Client: The target is a DUF6634 family protein from Bradyrhizobium, possibly a single domain: MLTRFFRFLDPTLISPDLAPRLRRLADDCEQLKAHGIVTPQMLRNAPLLEAWTPALTPEGLHLVGRAFGHPVHGDRTVMTSQLWWADPEGQWMRSLSRFYRLGSPINVDDLRGPGATVH

The starting minibinder is: SKDKDEDKEFKRFIEMLIKIIEYLLEIIEALYPDDDEVKEMIEEVKEALKEMKKLIDEGKPESYEKIYELFKEIDKLLQKIFKKIGIIED

The two are predicted to dock like this:
């Protein structure tokens, strides 16, 4: 039942990068719990996500935005993995895969304008 | 009856999945409003969702396998949309 509708739950489809991503997330969890803050070192290699907007999938909450300095993809439109933590001050968030530094959210009214394209 | 309660829960589950997918389509439409290829693929997803709504409203257990097939089709279409528009999943 579940795996027929939620293929991401199928254990035969576990990607090889899931386990290392979970280990890094657990390490970051311990650091956040111990220190109560995200340090500059933890954000050192985090890509910047600009013009972002939330998106909901069956996996959870994601952000879609323009990433700059992404260690794998460079400057691209990215849909993050599901969110685990976010800065109460809005300067960063942690997806399953990595920290992102956050820029400006997209203005939803600009999306509805004639011929407007999200930047 | 128990069978009636199980069909009601399945209907709620399918309706929830449809709403999640519809929300995602609204985001994609807002991000790519002038892309005719994306619009066409979104319409294919919407037609599959419409058929699922029809089947779940009819409430016939023999339709459940077709509902699953429609979800598989939707998943493939969404993957094609993401590939087309260059959204990198990370």
């Amino acid at each position: 039942m579940l795996t027929r509708f939620f293929r991401f739950l199928d254990p035969t489809l576990i990607s090889p990068d899931l386990a290392p991503r979970l280990r890094r997330l657990a390490d970051d969890c311990e650091q956040l719990k111990a220190h109560g803050i995200v340090t500059p070192q933890m954000l050192r290699n985090a890509p910047l996500l600009e013009a972002w907007t939330p998106a909901l999938t069956p996996e959870g909450l994601h952000l879609v935005g323009r990433a700059f300095g992404h260690p794998v993809h460079g400057d691209r439109t990215v849909m993050t993995s599901q969110l685990w933590w976010a800065d109460p001050e809005g300067q960063w968030m942690r997806s399953l895969s990595r920290f992102y530094r956050l820029g400006s959210p997209i203005n939803v009214d600009d999306l509805r304008g004639p011929g407007a394209t999200v930047h | 009856s128990k069978d009636k309660d199980e069909d009601k829960e399945f209907k709620r589950f399918i309706e929830m999945l449809i709403k999640i997918i519809e929300y995602l389509l609204e985001i994609i439409e807002a991000l790519y409003p002038d892309d005719d290829e994306v619009k066409e693929m979104i319409e294919e997803v919407k037609e599959a969702l419409k058929e699922m709504k029809k089947l779940i409203d009819e409430g016939k257990p023999e339709s459940y396998e077709k509902i699953y097939e429609l979800f598989k089709e939707i998943d493939k279409l969404l993957q094609k949309i993401f590939k087309k528009i260059g959204i990198i999943e990370d």

Where is the site?

Consultant: It spans target strand residues T53 to T57 and R76 to M79, nearby loops, and helical residues including F5 and V108. All structures and binding changes here are computed, not measured.

Client: Is L to E at position 31 a gain-of-affinity substitution?

Consultant: No, predicted affinity falls. This puts a charge in the binder's first helix, but neither version docks convincingly, so the cause is unclear.

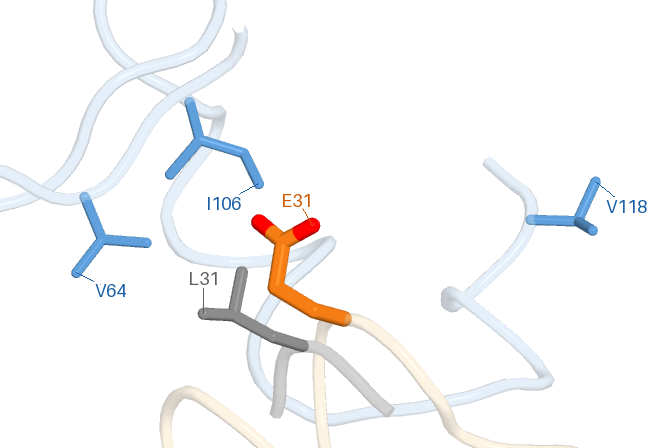
L to E at position 31 near target V64, I106 and V118, with the old side chain gray, the new orange and target residues blue. These views use one predicted model apiece and draw its polar contacts as dashes; only those that persist from model to model count as bonds in the text.

Client: Assess whether I to S at position 87 gains or loses affinity.

Consultant: It likely loses affinity. The binder's tail loop gives up a hydrophobic side chain, though both placements are too uncertain to interpret.

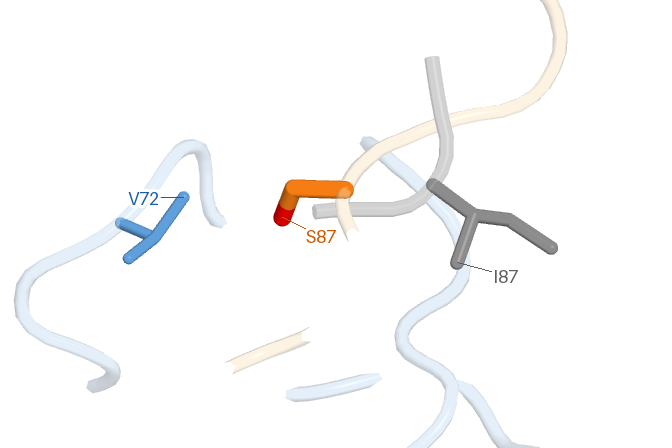
I to S at position 87 near target V72, with the old binder overlaid on the new pose.

Client: Is I to V at position 88 an improvement or a regression?

Consultant: A predicted improvement, and the new working design. The binder now docks credibly. Its V88, in the tail, rests against target H73, R76 and V78 and forms backbone hydrogen bonds with T77 and M79. The smaller side chain may let the backbones pair.

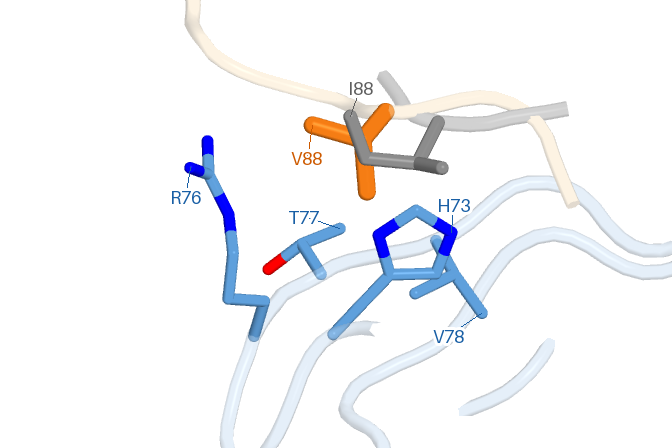
I to V at position 88, with target H73, R76, T77 and V78.

Client: Does Q to R at position 79 raise affinity?

Consultant: Yes, in the prediction, so it is carried forward. The glutamine, in the binder's third helix, has no stable contact, while arginine brushes target T57, E59 and M79. Binder E26 loses target V108. Attraction to the acidic E59 may help, though no salt bridge appears.

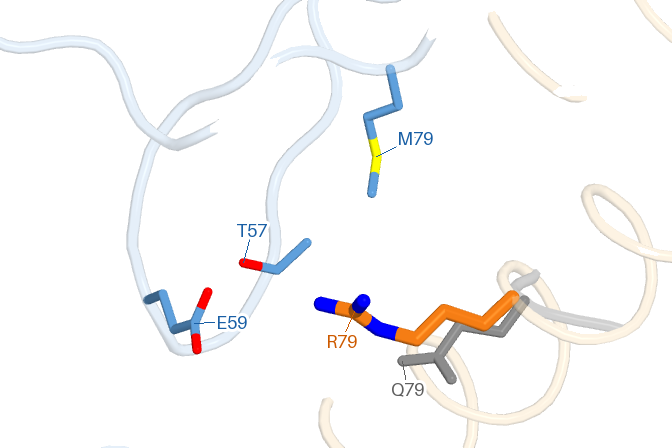
Q to R at position 79, with target T57, E59 and M79.

Client: Is I to S at position 20 likely to gain or lose affinity?

Consultant: Likely to lose a great deal. The first-helix isoleucine covers target P54 and L56. Serine keeps L56 and hydrogen-bonds to its backbone, but loses P54. New packing appears elsewhere, yet binder Y23 loses its hydrogen bonds to the target. Nonpolar bulk here probably helps seat the helix.

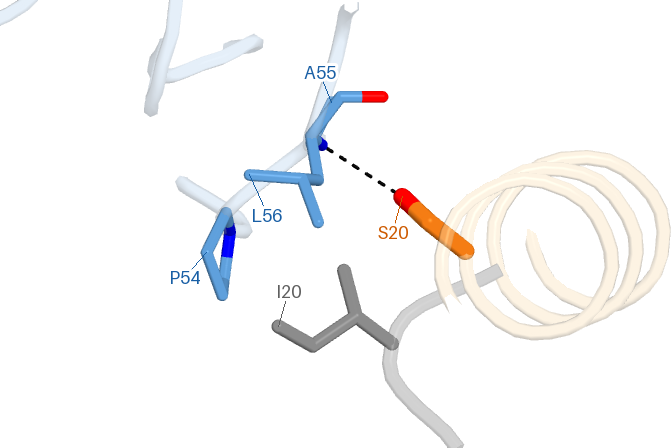
I to S at position 20, with target P54, A55 and L56.

Client: Is V to T at position 88 a step forward or back?

Consultant: A predicted step back. Threonine preserves the backbone pairing and the contact with target H73, but trades V78 for R76, and binder G86 loses its hydrogen bond to R76. The position seems to want something both compact and nonpolar.

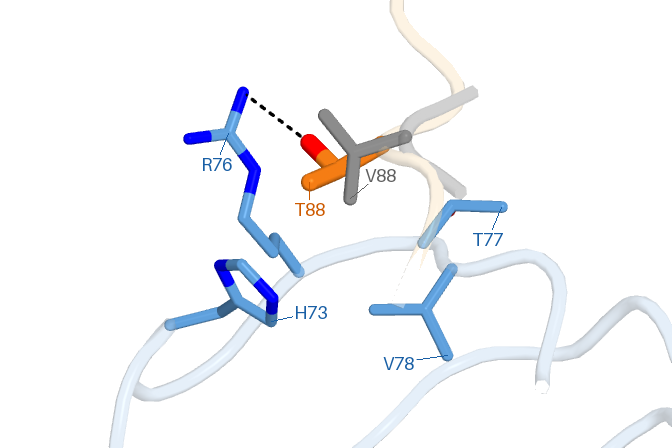
V to T at position 88, with target H73, R76, T77 and V78.

Client: Does Y to N at position 64 increase affinity?

Consultant: No, modelled affinity drops. The third-helix tyrosine has no lasting target contact, and asparagine only grazes target M1. Binder E65 and Y68 lose target F5 and F6, which first-helix residues take up, so the effect is probably indirect.

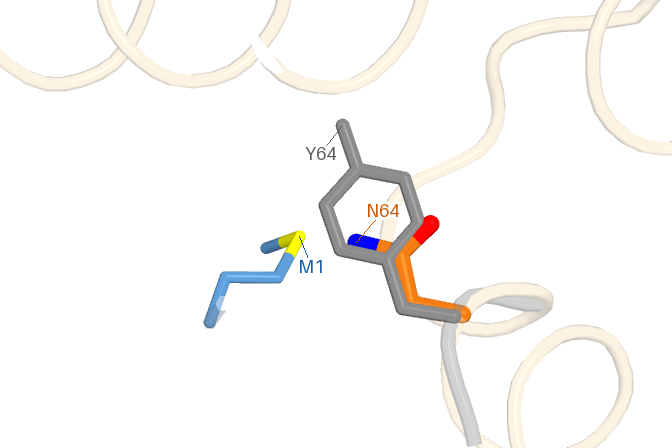
Y to N at position 64 near target M1, with the old binder overlaid on the new pose.

Client: Assess Y to M at position 23.

Consultant: It is expected to lose affinity. The first-helix tyrosine lies against target V108 and hydrogen-bonds to the backbone of I106 and V108. Methionine keeps the packing but has no hydroxyl for those bonds. A new contact between binder I27 and target L111 apparently cannot compensate.

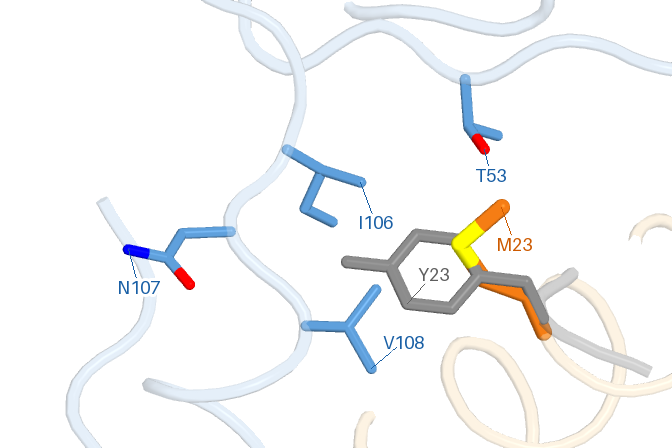
Y to M at position 23, with target T53, I106, N107 and V108.

Client: Is I to K at position 27 an improvement or a regression?

Consultant: A large predicted regression. This first-helix isoleucine nestles among target T53, I106 and V108, and with lysine the binder has no reliable placement. That largely nonpolar patch probably tolerates a charge poorly.

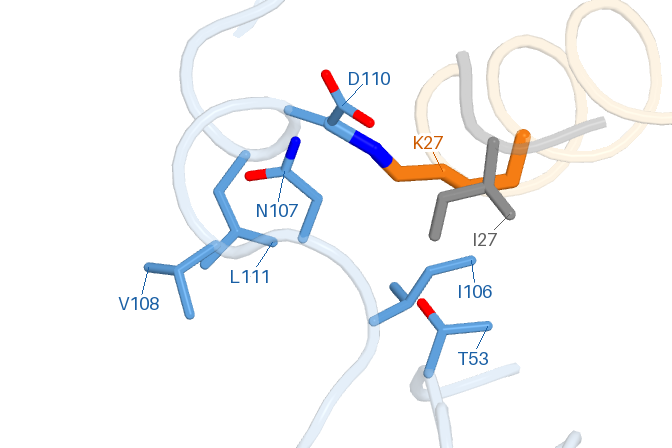
I to K at position 27, with target T53, I106, V108 and L111.

Client: Is E to D at position 89 a gain-of-affinity substitution?

Consultant: No, predicted affinity is about unchanged, and the working design keeps glutamate. That tail residue leans on target M79, whereas aspartate hydrogen-bonds through its backbone to target H73. Binder E26 also regains target V108, so the changes may balance.

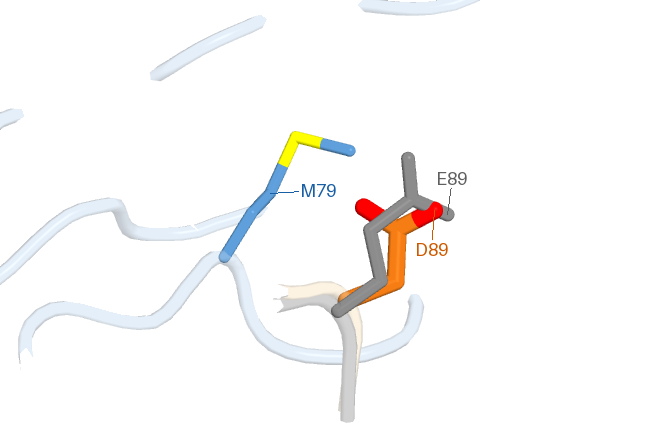
E to D at position 89, with target M79.

Client: Would I to Q at position 27 gain or lose affinity?

Consultant: It is predicted to lose heavily. Confident docking again disappears along with the isoleucine that contacts target T53, I106 and V108. Glutamine is neutral, which suggests that the trouble extends beyond charge to polarity or shape.

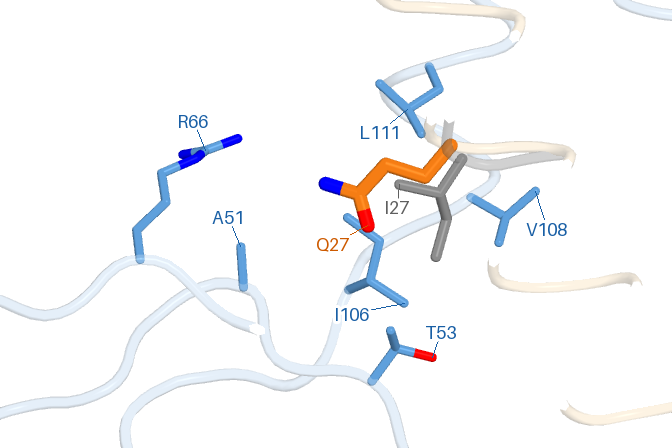
I to Q at position 27, with target T53, I106, V108 and L111.

Client: Is L to N at position 24 better or worse for binding?

Consultant: Predicted to be better, and it joins the working design. The first-helix leucine only skims target T53 and A55, while asparagine hydrogen-bonds to the backbone of P54. Binder E26 regains target V108, though binder I20 loses target P54 and binder E89 loses target M79. A specific bond seems worth more here than loose hydrophobic contact.

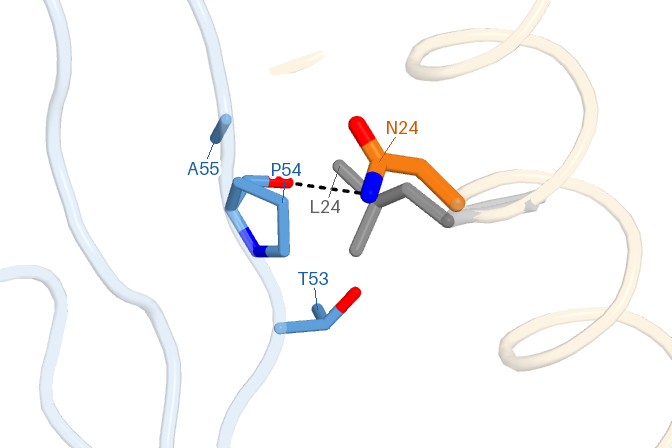
L to N at position 24, with target T53, P54 and A55.

Client: Does M to A at position 16 improve affinity?

Consultant: No, computed affinity declines. The first-helix methionine lightly touches target L56, and alanine makes no consistent contact. That light cover may matter, or methionine may support neighbouring binder residues.

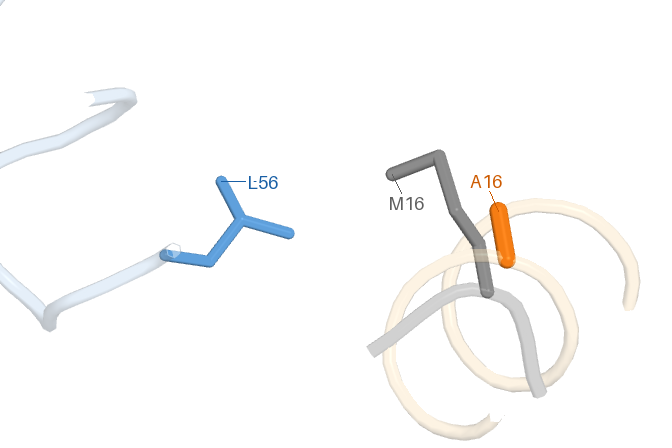
M to A at position 16, with target L56.

Client: Assess the variant with F to L at position 82.

Consultant: It likely loses much affinity. The third-helix phenylalanine sits against target V64 and M79, and with leucine the docking becomes uncertain. Leucine is hydrophobic too, so reach or shape may be the issue.

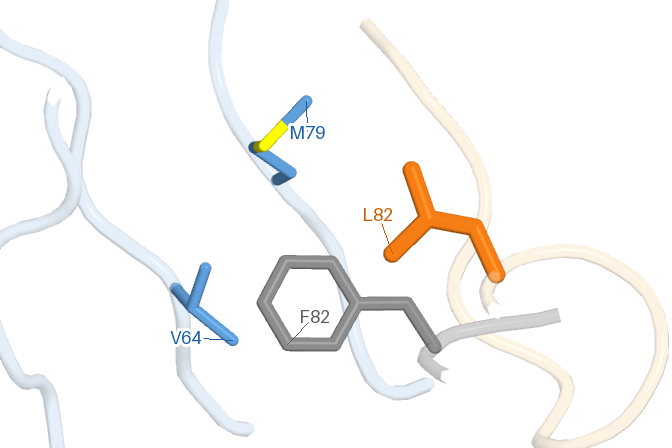
F to L at position 82, with target V64 and M79.

Client: Is E to D at position 69 an improvement or a regression?

Consultant: Neither; it is modelled on par and is not kept. Both acids, in the third helix, just graze target F5, so length probably matters little.

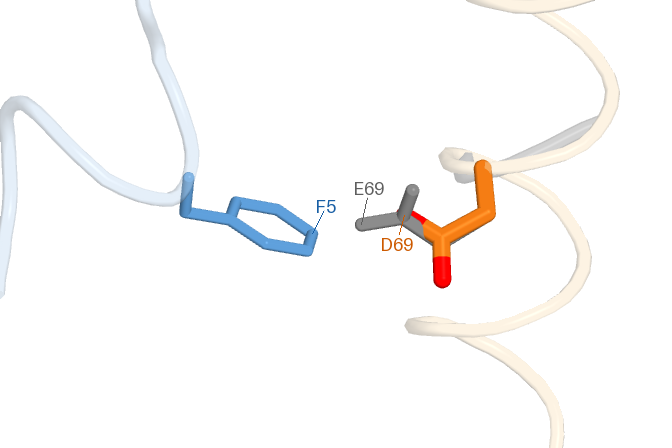
E to D at position 69, with target F5.

Client: Does I to V at position 87 strengthen binding?

Consultant: No, predicted affinity holds, and isoleucine stays. Valine retains the tail's contacts with target T77, V78 and M79 but lacks the one with V64, which appears dispensable.

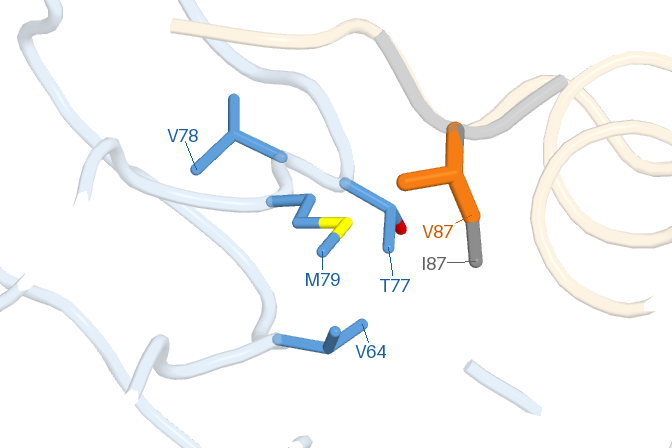
I to V at position 87, with target V64, T77, V78 and M79.

Client: Is F to R at position 82 likely to gain or lose affinity?

Consultant: Likely neither, and phenylalanine remains. Arginine keeps target M79 but loses V64, while binder I87 loses target M79. An aromatic ring is apparently not essential. Arginine's long chain and flat tip may cover M79 in a way leucine cannot.

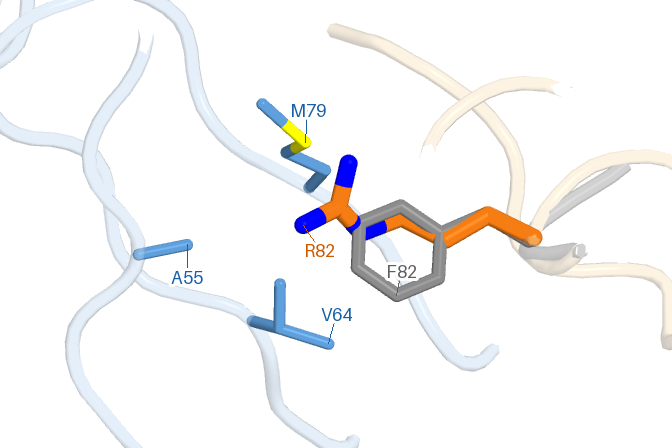
F to R at position 82, with target A55, V64 and M79.

Client: Is L to F at position 17 an advance or a setback?

Consultant: A predicted setback. Either residue, in the first helix, contacts target L56, but with phenylalanine there, binder F71 loses L56. The ring may crowd it out, despite new contacts from binder I20 to target A55 and binder E89 to target M79.

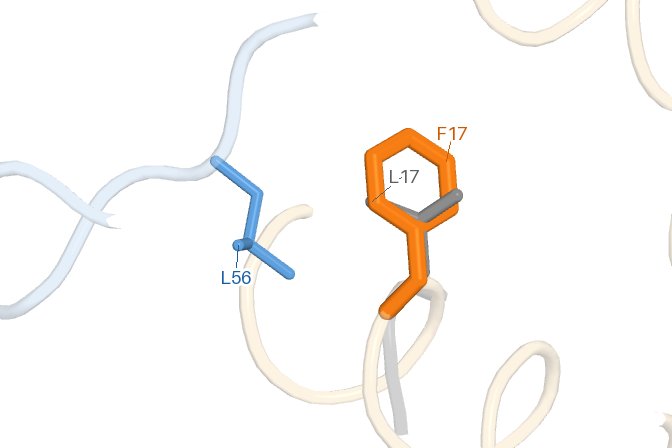
L to F at position 17, with target L56.

Client: Which design is best overall?

Consultant: The one with I to V at position 88, Q to R at position 79 and L to N at position 24. It docks confidently and is predicted to bind far better than the start: SKDKDEDKEFKRFIEMLIKIIEYNLEIIEALYPDDDEVKEMIEEVKEALKEMKKLIDEGKPESYEKIYELFKEIDKLLRKIFKKIGIVED

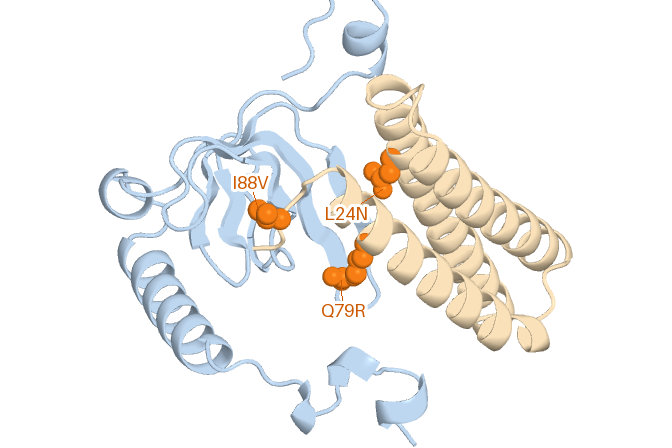
The final complex, with the target pale blue, the binder pale orange and side chains that differ from the start as orange spheres.

Client: What does this target want from a binder?

Consultant: The predictions favor a first helix with aliphatic L17 and I20 against target L56, and I27 against target T53, I106 and V108. They favor polar groups that reach the target's backbone: binder Y23 to I106 and V108, and binder N24 to P54.

In the third helix, they favor phenylalanine or arginine at 82, over target M79, and arginine at 79. In the tail, they favor isoleucine or valine at 87 and valine at 88, whose backbone pairs with the target strand. Binder D90 also hydrogen-bonds to target H70 and Y100 and forms a salt bridge with R98, though no variant tests it.

They disfavor polar replacements at binder positions 20, 27 and 88, leucine at 82, extra bulk at 17 or 88, and trimming M16, Y23 or Y64.